# Side-chain chemistry of a minibinder against N-(5'-phosphoribosyl)anthranilate isomerase

The site on this N-(5'-phosphoribosyl)anthranilate isomerase, from Candidatus Hadarchaeia, consists mostly of loops that mix charged and nonpolar side chains. A binder has to cover the nonpolar surface without stripping water from charges it cannot pair. All structures and binding outcomes described here are computed, not measured.

Target sequence: MAGERGGITTVKVKICGFTRPGDVKLACDLGVDMVGTILVSGSPRYVPVEKAREILNAAGGGVARVAVLMPKGPEDVEEIARKLKPDYLQLHLTFPPDELRELKGRLGAKLIGVAPVPRKVERPREIVDRAIEVAKVADFILIDTKGPNGGGTGLTHEWSLSTEIRDAVDKPVFLAGGLNPSNIGRAIKMVRPYGVDVATGVESSPGKKDAKLMREFIDAARSG

Starting binder sequence: LRIVEDFFEDLKFFLEDLKEIYEKSDDPDEIAEKYIIQIGEFNFILEKYSLKFERYLKRRRRR

Predicted complex (target, then binder):
Amino acid sequence: MAGERGGITTVKVKICGFTRPGDVKLACDLGVDMVGTILVSGSPRYVPVEKAREILNAAGGGVARVAVLMPKGPEDVEEIARKLKPDYLQLHLTFPPDELRELKGRLGAKLIGVAPVPRKVERPREIVDRAIEVAKVADFILIDTKGPNGGGTGLTHEWSLSTEIRDAVDKPVFLAGGLNPSNIGRAIKMVRPYGVDVATGVESSPGKKDAKLMREFIDAARSG
Amino acid sequence: LRIVEDFFEDLKFFLEDLKEIYEKSDDPDEIAEKYIIQIGEFNFILEKYSLKFERYLKRRRRR
């Protein structure tokens, strides 16, 4: 997990949307902290549960395994937790987070709650309040920033809302959304997150990771 | 309905992103590759709104 090393804190690096076990093995060789598979049927990186098991099982010891869901309700979360036994469940919730309260102790996994930040922010207080609500149940918050260049479209205001969310929630925060090797250093300096998450920014095509991009991303994230 | 307004905003940005990709590249293969990526990302958004509308209707029907 994320941690300190001799008083120096390094961000945790999560790479998500794996569809091939070989890409997971490569990411682990490159020193990734967390790997994720997406079990959301609308996603171009969707994998069914049996394939997700194969992909996550390719992860080496010491690398956290994440299953990403957009559940219809709490029972869907429990089903995947039982079938995959991931280290983390990343949840794109469309129902009140409070509905997960009784279930959480039975999951055996930590929860990453997604806090989406839309590209046009008309009601920033509502976004922050929702993140706080999710954080009451989740162990971590993942800020998913929308934008053609991952919240780093040259507009510092988008990442300033991400910083506001980090300050407002009493949980460690992952920064996500449009991150890539060229913008990750600036994103980390501005937000100072617990960790970072990338999918598209290290791919050659949807679901296929590029070794050079993954290496560049991990190296850049740890330099900054 | 807030859900509808949010959906329209995401649709608007999706179309703007497609237009920008087309305008910035002279390479038809690059455009197609980027369109595949953008369309795939938007499918995830469509599932989100589908679930939000389903839950809205389910709550109303329980009355």

The starting design, a 63-residue helical minibinder, has no reliably modeled position on the target. It serves as the first lead, and each design is made from, and compared with, the current lead.

## 1. R55L

The modeled complex suggests that R55L loosens binding to the target. The mutation replaces a long, positively charged side chain on the binder's second helix with a shorter, nonpolar one. Neither version is placed reliably, so contacts cannot explain the loss, and the lead is unchanged.

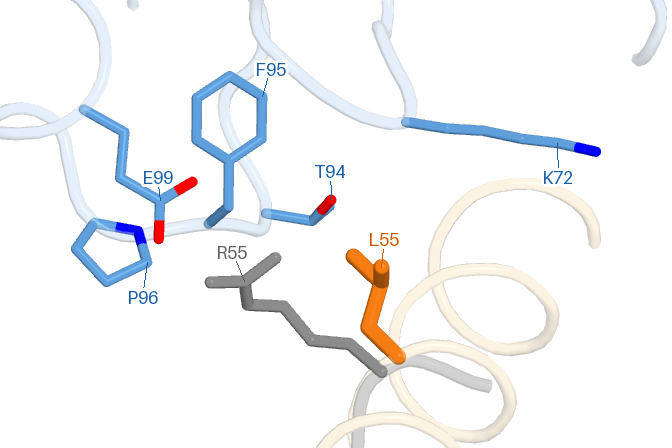
R55L is shown with the old side chain in gray, the new one in orange, and target residues including Phe95, Pro96 and Glu99 in blue. These views use one predicted model apiece and draw its polar contacts as dashes; the text goes by what most predictions agree on, which may be fewer bonds.

## 2. F13M/D17G

With F13M/D17G, the binder is expected to grip the target more loosely than the current lead does. The first helix loses an aromatic ring and a negative charge, and gains a glycine, which tends to destabilize helices. The binding mode remains uncertain and the two effects cannot be separated. Both mutations are dropped.

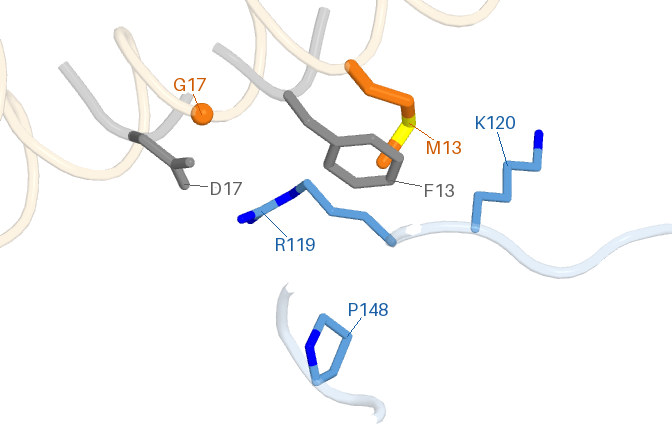
F13M/D17G is shown beside target Arg119, Lys120 and Pro148.

## 3. E47K

The E47K variant is predicted to associate with the target about as readily as the current lead. On the second helix, the new lysine hydrogen-bonds to target Ser41 and rests against Met70, whereas the original glutamate could not be located with confidence. These contacts bring no clear gain, and Glu47 stays.

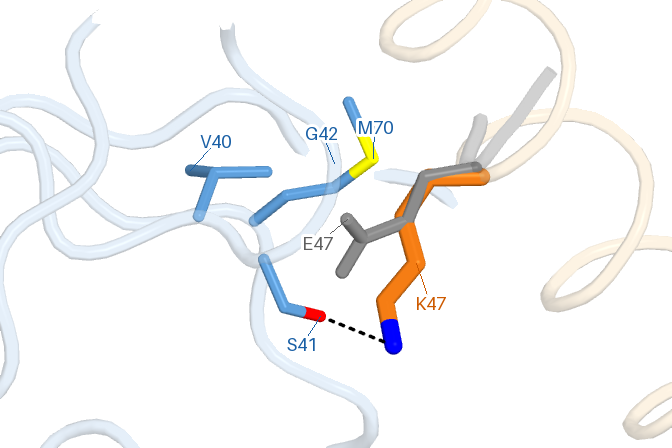
E47K is shown with target Val40, Ser41, Gly42 and Met70.

## 4. E41Q

If the binder acquires E41Q, the complex is predicted to be less stable. Glutamine keeps the shape of this second-helix glutamate but removes its charge, which suggests that the charge is useful. Neither model is reliable enough to identify a partner, and Glu41 is retained.

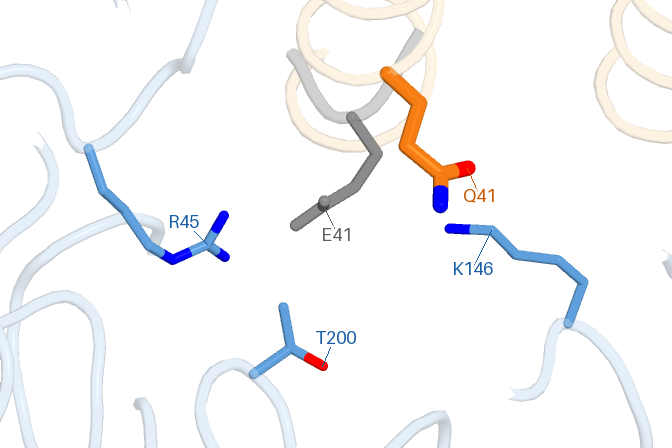
E41Q is shown near target Arg45, Lys146 and Thr200.

## 5. R55T

Modeling suggests that R55T leaves binding essentially unchanged. Small, polar threonine is tolerated on the second helix where leucine was not, so loss of the arginine's charge alone seems unlikely to explain design 1. The binder's placement is still unresolved, and the mutation is not adopted.

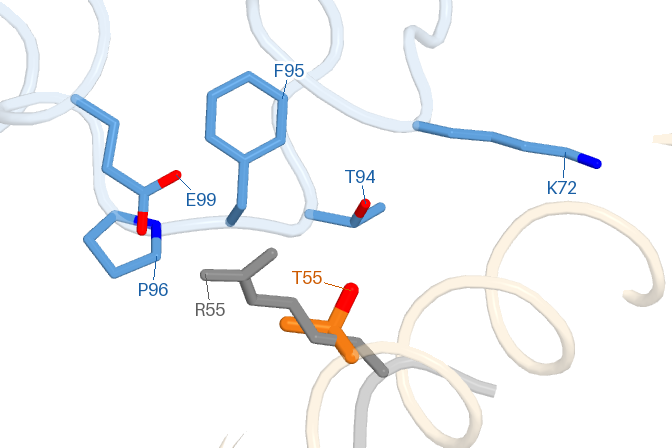
R55T is shown with target Thr94, Phe95, Pro96 and Glu99.

## 6. E47N/R55K

Once E47N/R55K is made, the binder is expected to hold the target less tightly than the current lead does. On the second helix, an acid becomes a shorter, neutral amide and one positive side chain replaces another. No dependable contacts are available to explain the decline, and the starting design remains the lead.

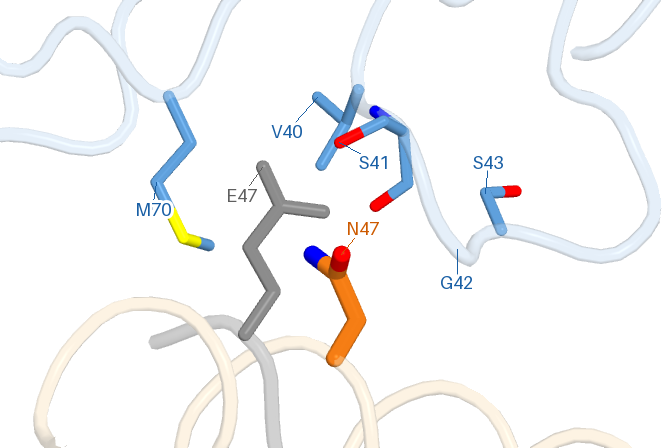
The E47N mutation is shown with target Ser41, Gly42, Ser43 and Met70.

## 7. E9Q/K52L

The E9Q/K52L variant is predicted to associate more readily than the current lead, and replaces it. The binder now adopts a defined position. Gln9, on the first helix, lies against target Lys120 and hydrogen-bonds to its backbone, while Leu52, on the second, packs against target Leu93.

An amide can donate a hydrogen bond where a charged glutamate cannot, and leucine suits a nonpolar neighbor better than lysine does. Either mutation, or both, could supply the gain.

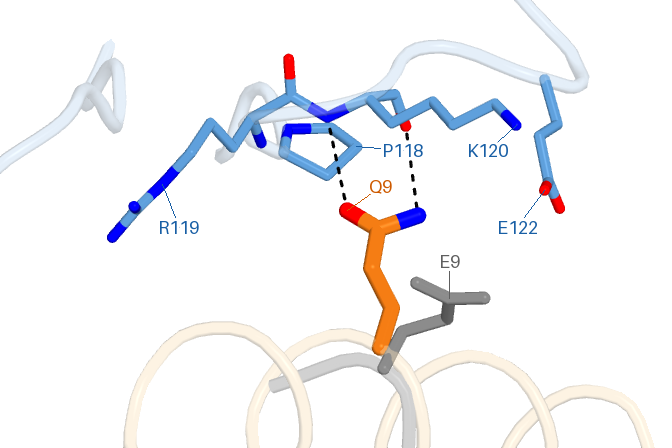
The E9Q mutation is shown with target Pro118, Arg119, Lys120 and Glu122.

## 8. D6E/F44M/L52K

With D6E/F44M/L52K, the modeled complex is far less stable and loses its defined binding mode. In the current lead, the binder's Asp6 only grazes target Arg123, but Phe44 nestles among target Val40, Ser43, Met70 and His92, and Leu52 meets Leu93. Removing the ring and restoring a charge at position 52 are plausible causes, although neither is tested alone. All three mutations are discarded.

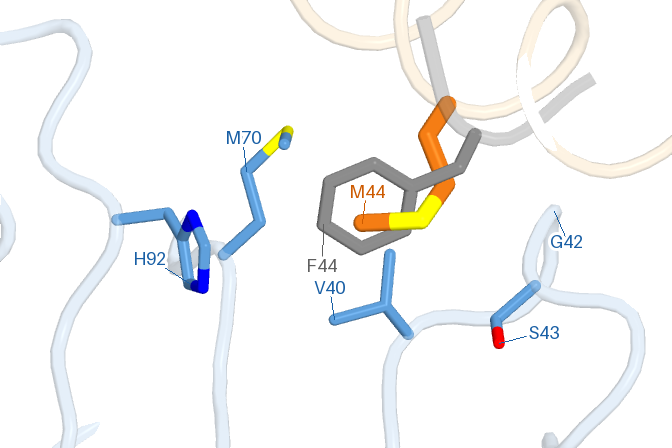
The F44M mutation is shown with target Val40, Ser43, Met70 and His92.

## 9. F13W

The model suggests that F13W weakens binding. Phe13, on the binder's first helix, rests against target Arg119 and Lys120, whose long side chains offer both hydrocarbon surface and positive charge to an aromatic ring. With tryptophan, the binder no longer has a reliable placement, perhaps because the larger ring fits poorly. Phe13 stays.

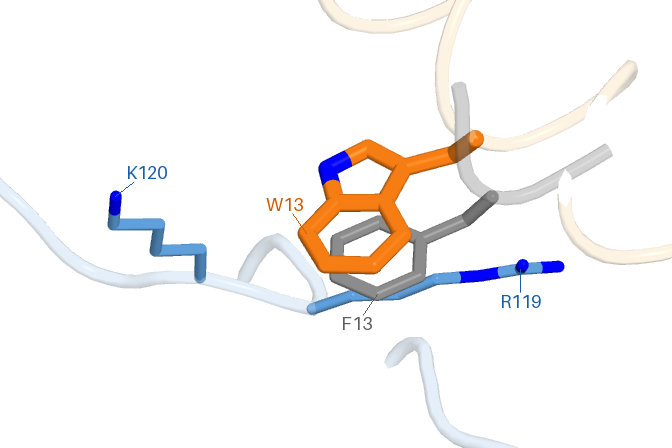
F13W is shown beside target Arg119 and Lys120.

## 10. R2H/F13M/E41K

After R2H/F13M/E41K, the binder is expected to grip far more loosely than the current lead, which is retained. In the lead, the binder's Arg2 forms a salt bridge with target Glu126 while lying against the like-charged Arg123, Phe13 covers Arg119 and Lys120, and Glu41 pairs with target Arg45.

The variant has no well-defined position. A lysine facing Arg45 would turn attraction into repulsion, consistent with design 4, but the other mutations may contribute too.

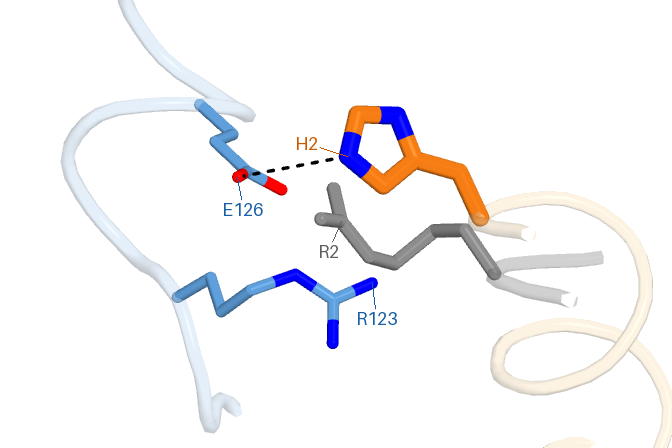
The R2H mutation is shown with target Arg123 and Glu126.

## 11. E5N/F13M/R59L

The E5N/F13M/R59L variant is predicted to associate less readily than the current lead and is set aside. It gives up the charge that pairs the binder's Glu5 with target Arg123, along with the ring at position 13. Arg59, on the second helix, only brushes target Pro96, so the first-helix mutations are the likelier causes. The variant cannot be positioned well enough to confirm this.

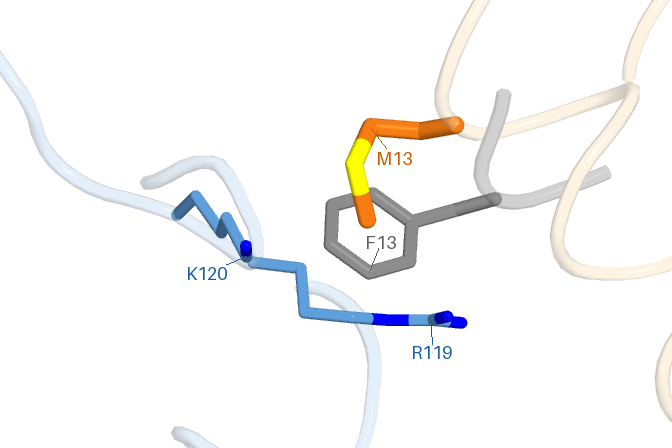
The F13M mutation is shown with target Arg119 and Lys120.

## 12. F13L

If the binder acquires F13L, the complex is predicted to be less stable. Leu13 still touches target Arg119 but no longer reaches Lys120, and the binder's Gln9 also loses its packing against that lysine. A new hydrogen bond from the binder's Glu47 to the backbone of target Ser41 does not compensate. Together with F13W, this suggests that both the size and the flat shape of phenylalanine matter, and it is kept.

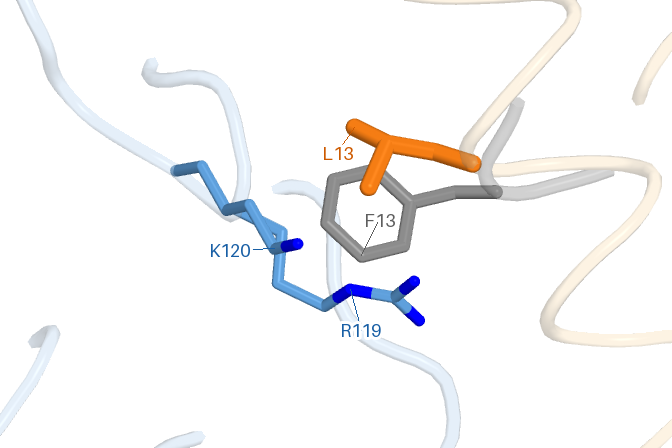
F13L is shown next to target Arg119 and Lys120.

## 13. L51E

Modeling suggests that L51E greatly loosens binding. Leu51, on the binder's second helix, sits against target Met70, Lys72 and Leu93, and the glutamate variant has no dependable binding mode. Although Lys72 could offer a complementary charge, the cost of placing a carboxylate against methionine and leucine probably dominates. The lead is unchanged.

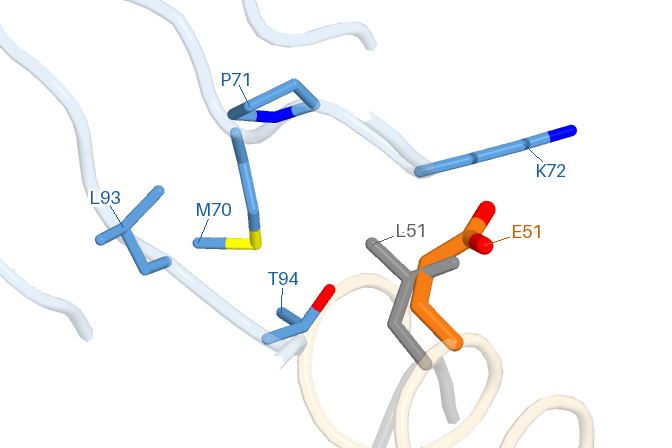
L51E is shown with target Met70, Lys72 and Leu93.

## 14. D17E/E20Q/L51F

With D17E/E20Q/L51F, the binder is expected to hold the target far more weakly than the current lead does. The binder's Glu20 has no persistent target contact, but Asp17 forms a salt bridge with target Arg119 and Leu51 occupies the patch around Met70. Both of these side chains become larger, and the defined placement disappears. Either could be a poor fit, and none of the mutations is kept.

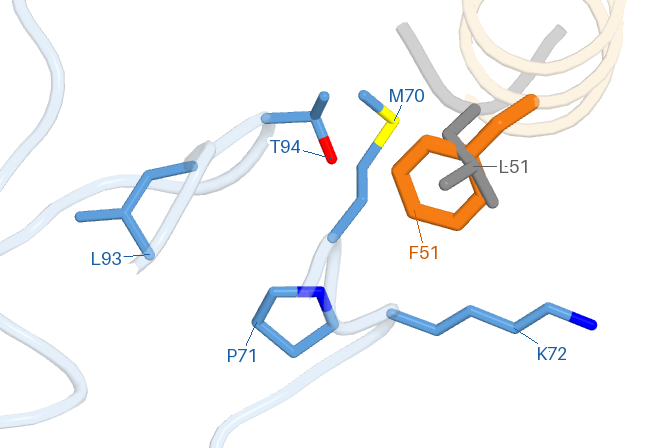
The L51F mutation is shown with target Met70, Lys72 and Leu93.

## 15. K48Y

The K48Y variant is predicted to associate more readily than the current lead, and takes its place. On the second helix, Lys48 lay against target Met70 and Leu93, whereas Tyr48 contacts only Met70. Elsewhere, the binder's Asp10 gains a salt bridge with target Lys146. The improvement may reflect that pairing, the good match of an aromatic ring to methionine, or the removal of a charge from nonpolar surroundings.

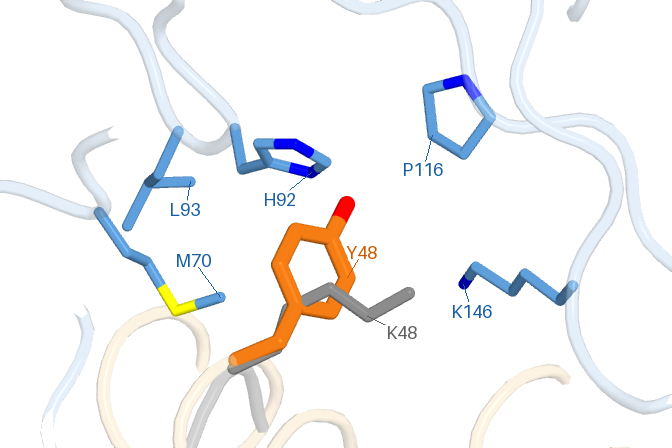
K48Y is shown with target Met70, His92, Leu93 and Lys146.

## 16. F13Y/N43L/Y48W

On acquiring F13Y/N43L/Y48W, the binder is predicted to form a less stable complex. Tyr13 keeps the contacts with target Arg119 and Lys120. Trp48 extends beyond Met70 to target Leu93 and Pro116 and hydrogen-bonds to the His92 backbone. However, Leu43 only skims target Gly42, where Asn43 had packed, and the binder's Gln9 loses a hydrogen bond that it makes in the lead to the Arg119 backbone.

Wider contact at one position therefore does not ensure a better design. No single mutation can be blamed, and the lead stands.

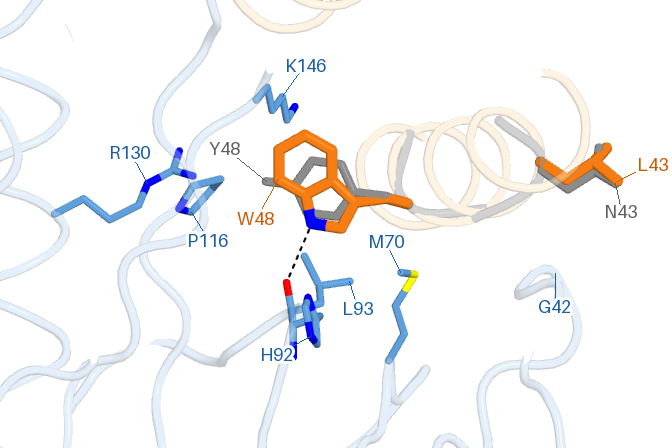
The Y48W and N43L mutations are shown with target Gly42, Met70, His92, Leu93 and Pro116.

## 17. D10S/D17E

The modeled complex suggests that D10S/D17E loosens binding sharply. In the lead's first helix, Asp10 pairs with target Lys146, while Asp17 pairs with Arg119 and touches Pro148. Neither replacement keeps a stable contact. Gln9 also loses its hydrogen bond to the Arg119 backbone, although Tyr48 gains contact with target Leu93.

Serine lacks the charge, whereas glutamate retains it but reaches farther, so geometry appears to matter as well as charge. Their separate costs are unknown, and both aspartates stay.

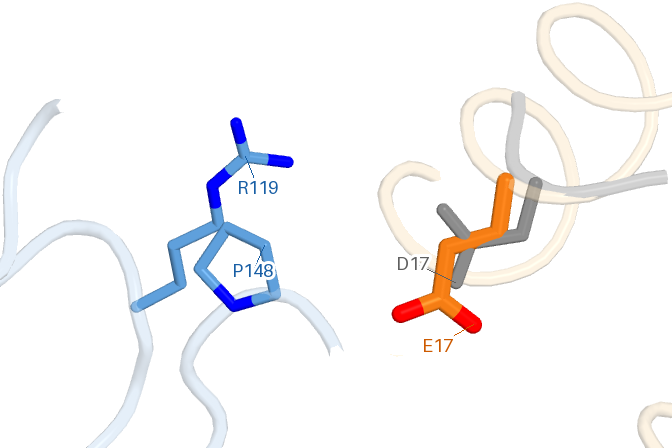
The D17E mutation is shown with target Arg119 and Pro148.

## 18. D26K/Y35I/R55Y

Once D26K/Y35I/R55Y is made, the binder is expected to grip more tightly than the current lead, and all three mutations are carried forward. Binder positions 26, in the loop, and 35, on the second helix, make no lasting target contact before or after. Arg55 hydrogen-bonded to the backbones of target Pro71 and Thr94 and lay against Leu93 and Phe95. Tyr55 instead packs against Phe95 and Pro96 and hydrogen-bonds to Glu99.

The binder's Tyr48, Leu51 and Leu52 now meet target Thr94, the leucines leave Leu93, and Gln9 loses its bond to the Arg119 backbone. Tyrosine's combination of ring and hydroxyl plausibly drives the gain, but indirect effects of the other mutations cannot be excluded.

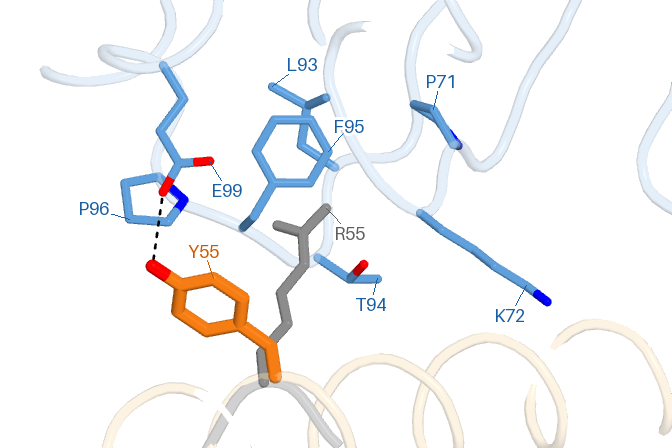
The R55Y mutation is shown with target Thr94, Phe95, Pro96 and Glu99.

## The final design and what the site favors

Design 18 is the best overall, carrying E9Q/D26K/Y35I/K48Y/K52L/R55Y. It is predicted to bind far better than the starting design, through a confidently modeled interface.

Final binder sequence: LRIVEDFFQDLKFFLEDLKEIYEKSKDPDEIAEKIIIQIGEFNFILEYYSLLFEYYLKRRRRR

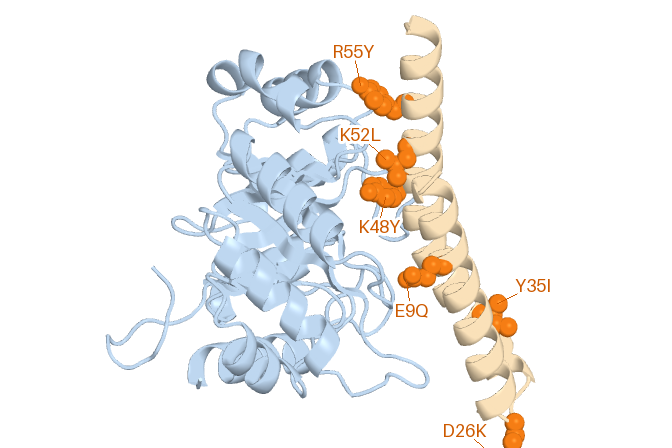
The final complex is shown with the target in pale blue, the binder in pale orange, and side chains that differ from the start as orange spheres.

On the binder's first helix, the predictions favor complementing the target's charges: Glu5 and Asp6 with target Arg123, Asp17 with Arg119, and Arg2 with Glu126. Gln9 bonds to the backbone of target Lys120, and Phe13 covers Arg119 and Lys120, outperforming both leucine and tryptophan. Asp10 may be worth keeping, although its salt bridge is absent from the final model.

On the second helix, they favor aromatic and aliphatic side chains. The binder's Phe44, Tyr48 and Leu51 gather around target Met70, Leu52 meets Thr94, and Tyr55 spans Phe95, Pro96 and Glu99. Polar residues border this patch, with the binder's Glu41 pairing with target Arg45 and Glu47 bonding to Ser41 and Gly42.

The predictions argue against charges at binder positions 48 and 51, and probably 52, and against removing the acid at 41. Lengthening Asp17 or replacing Phe44 also looks unfavorable, although that evidence comes only from combined mutations.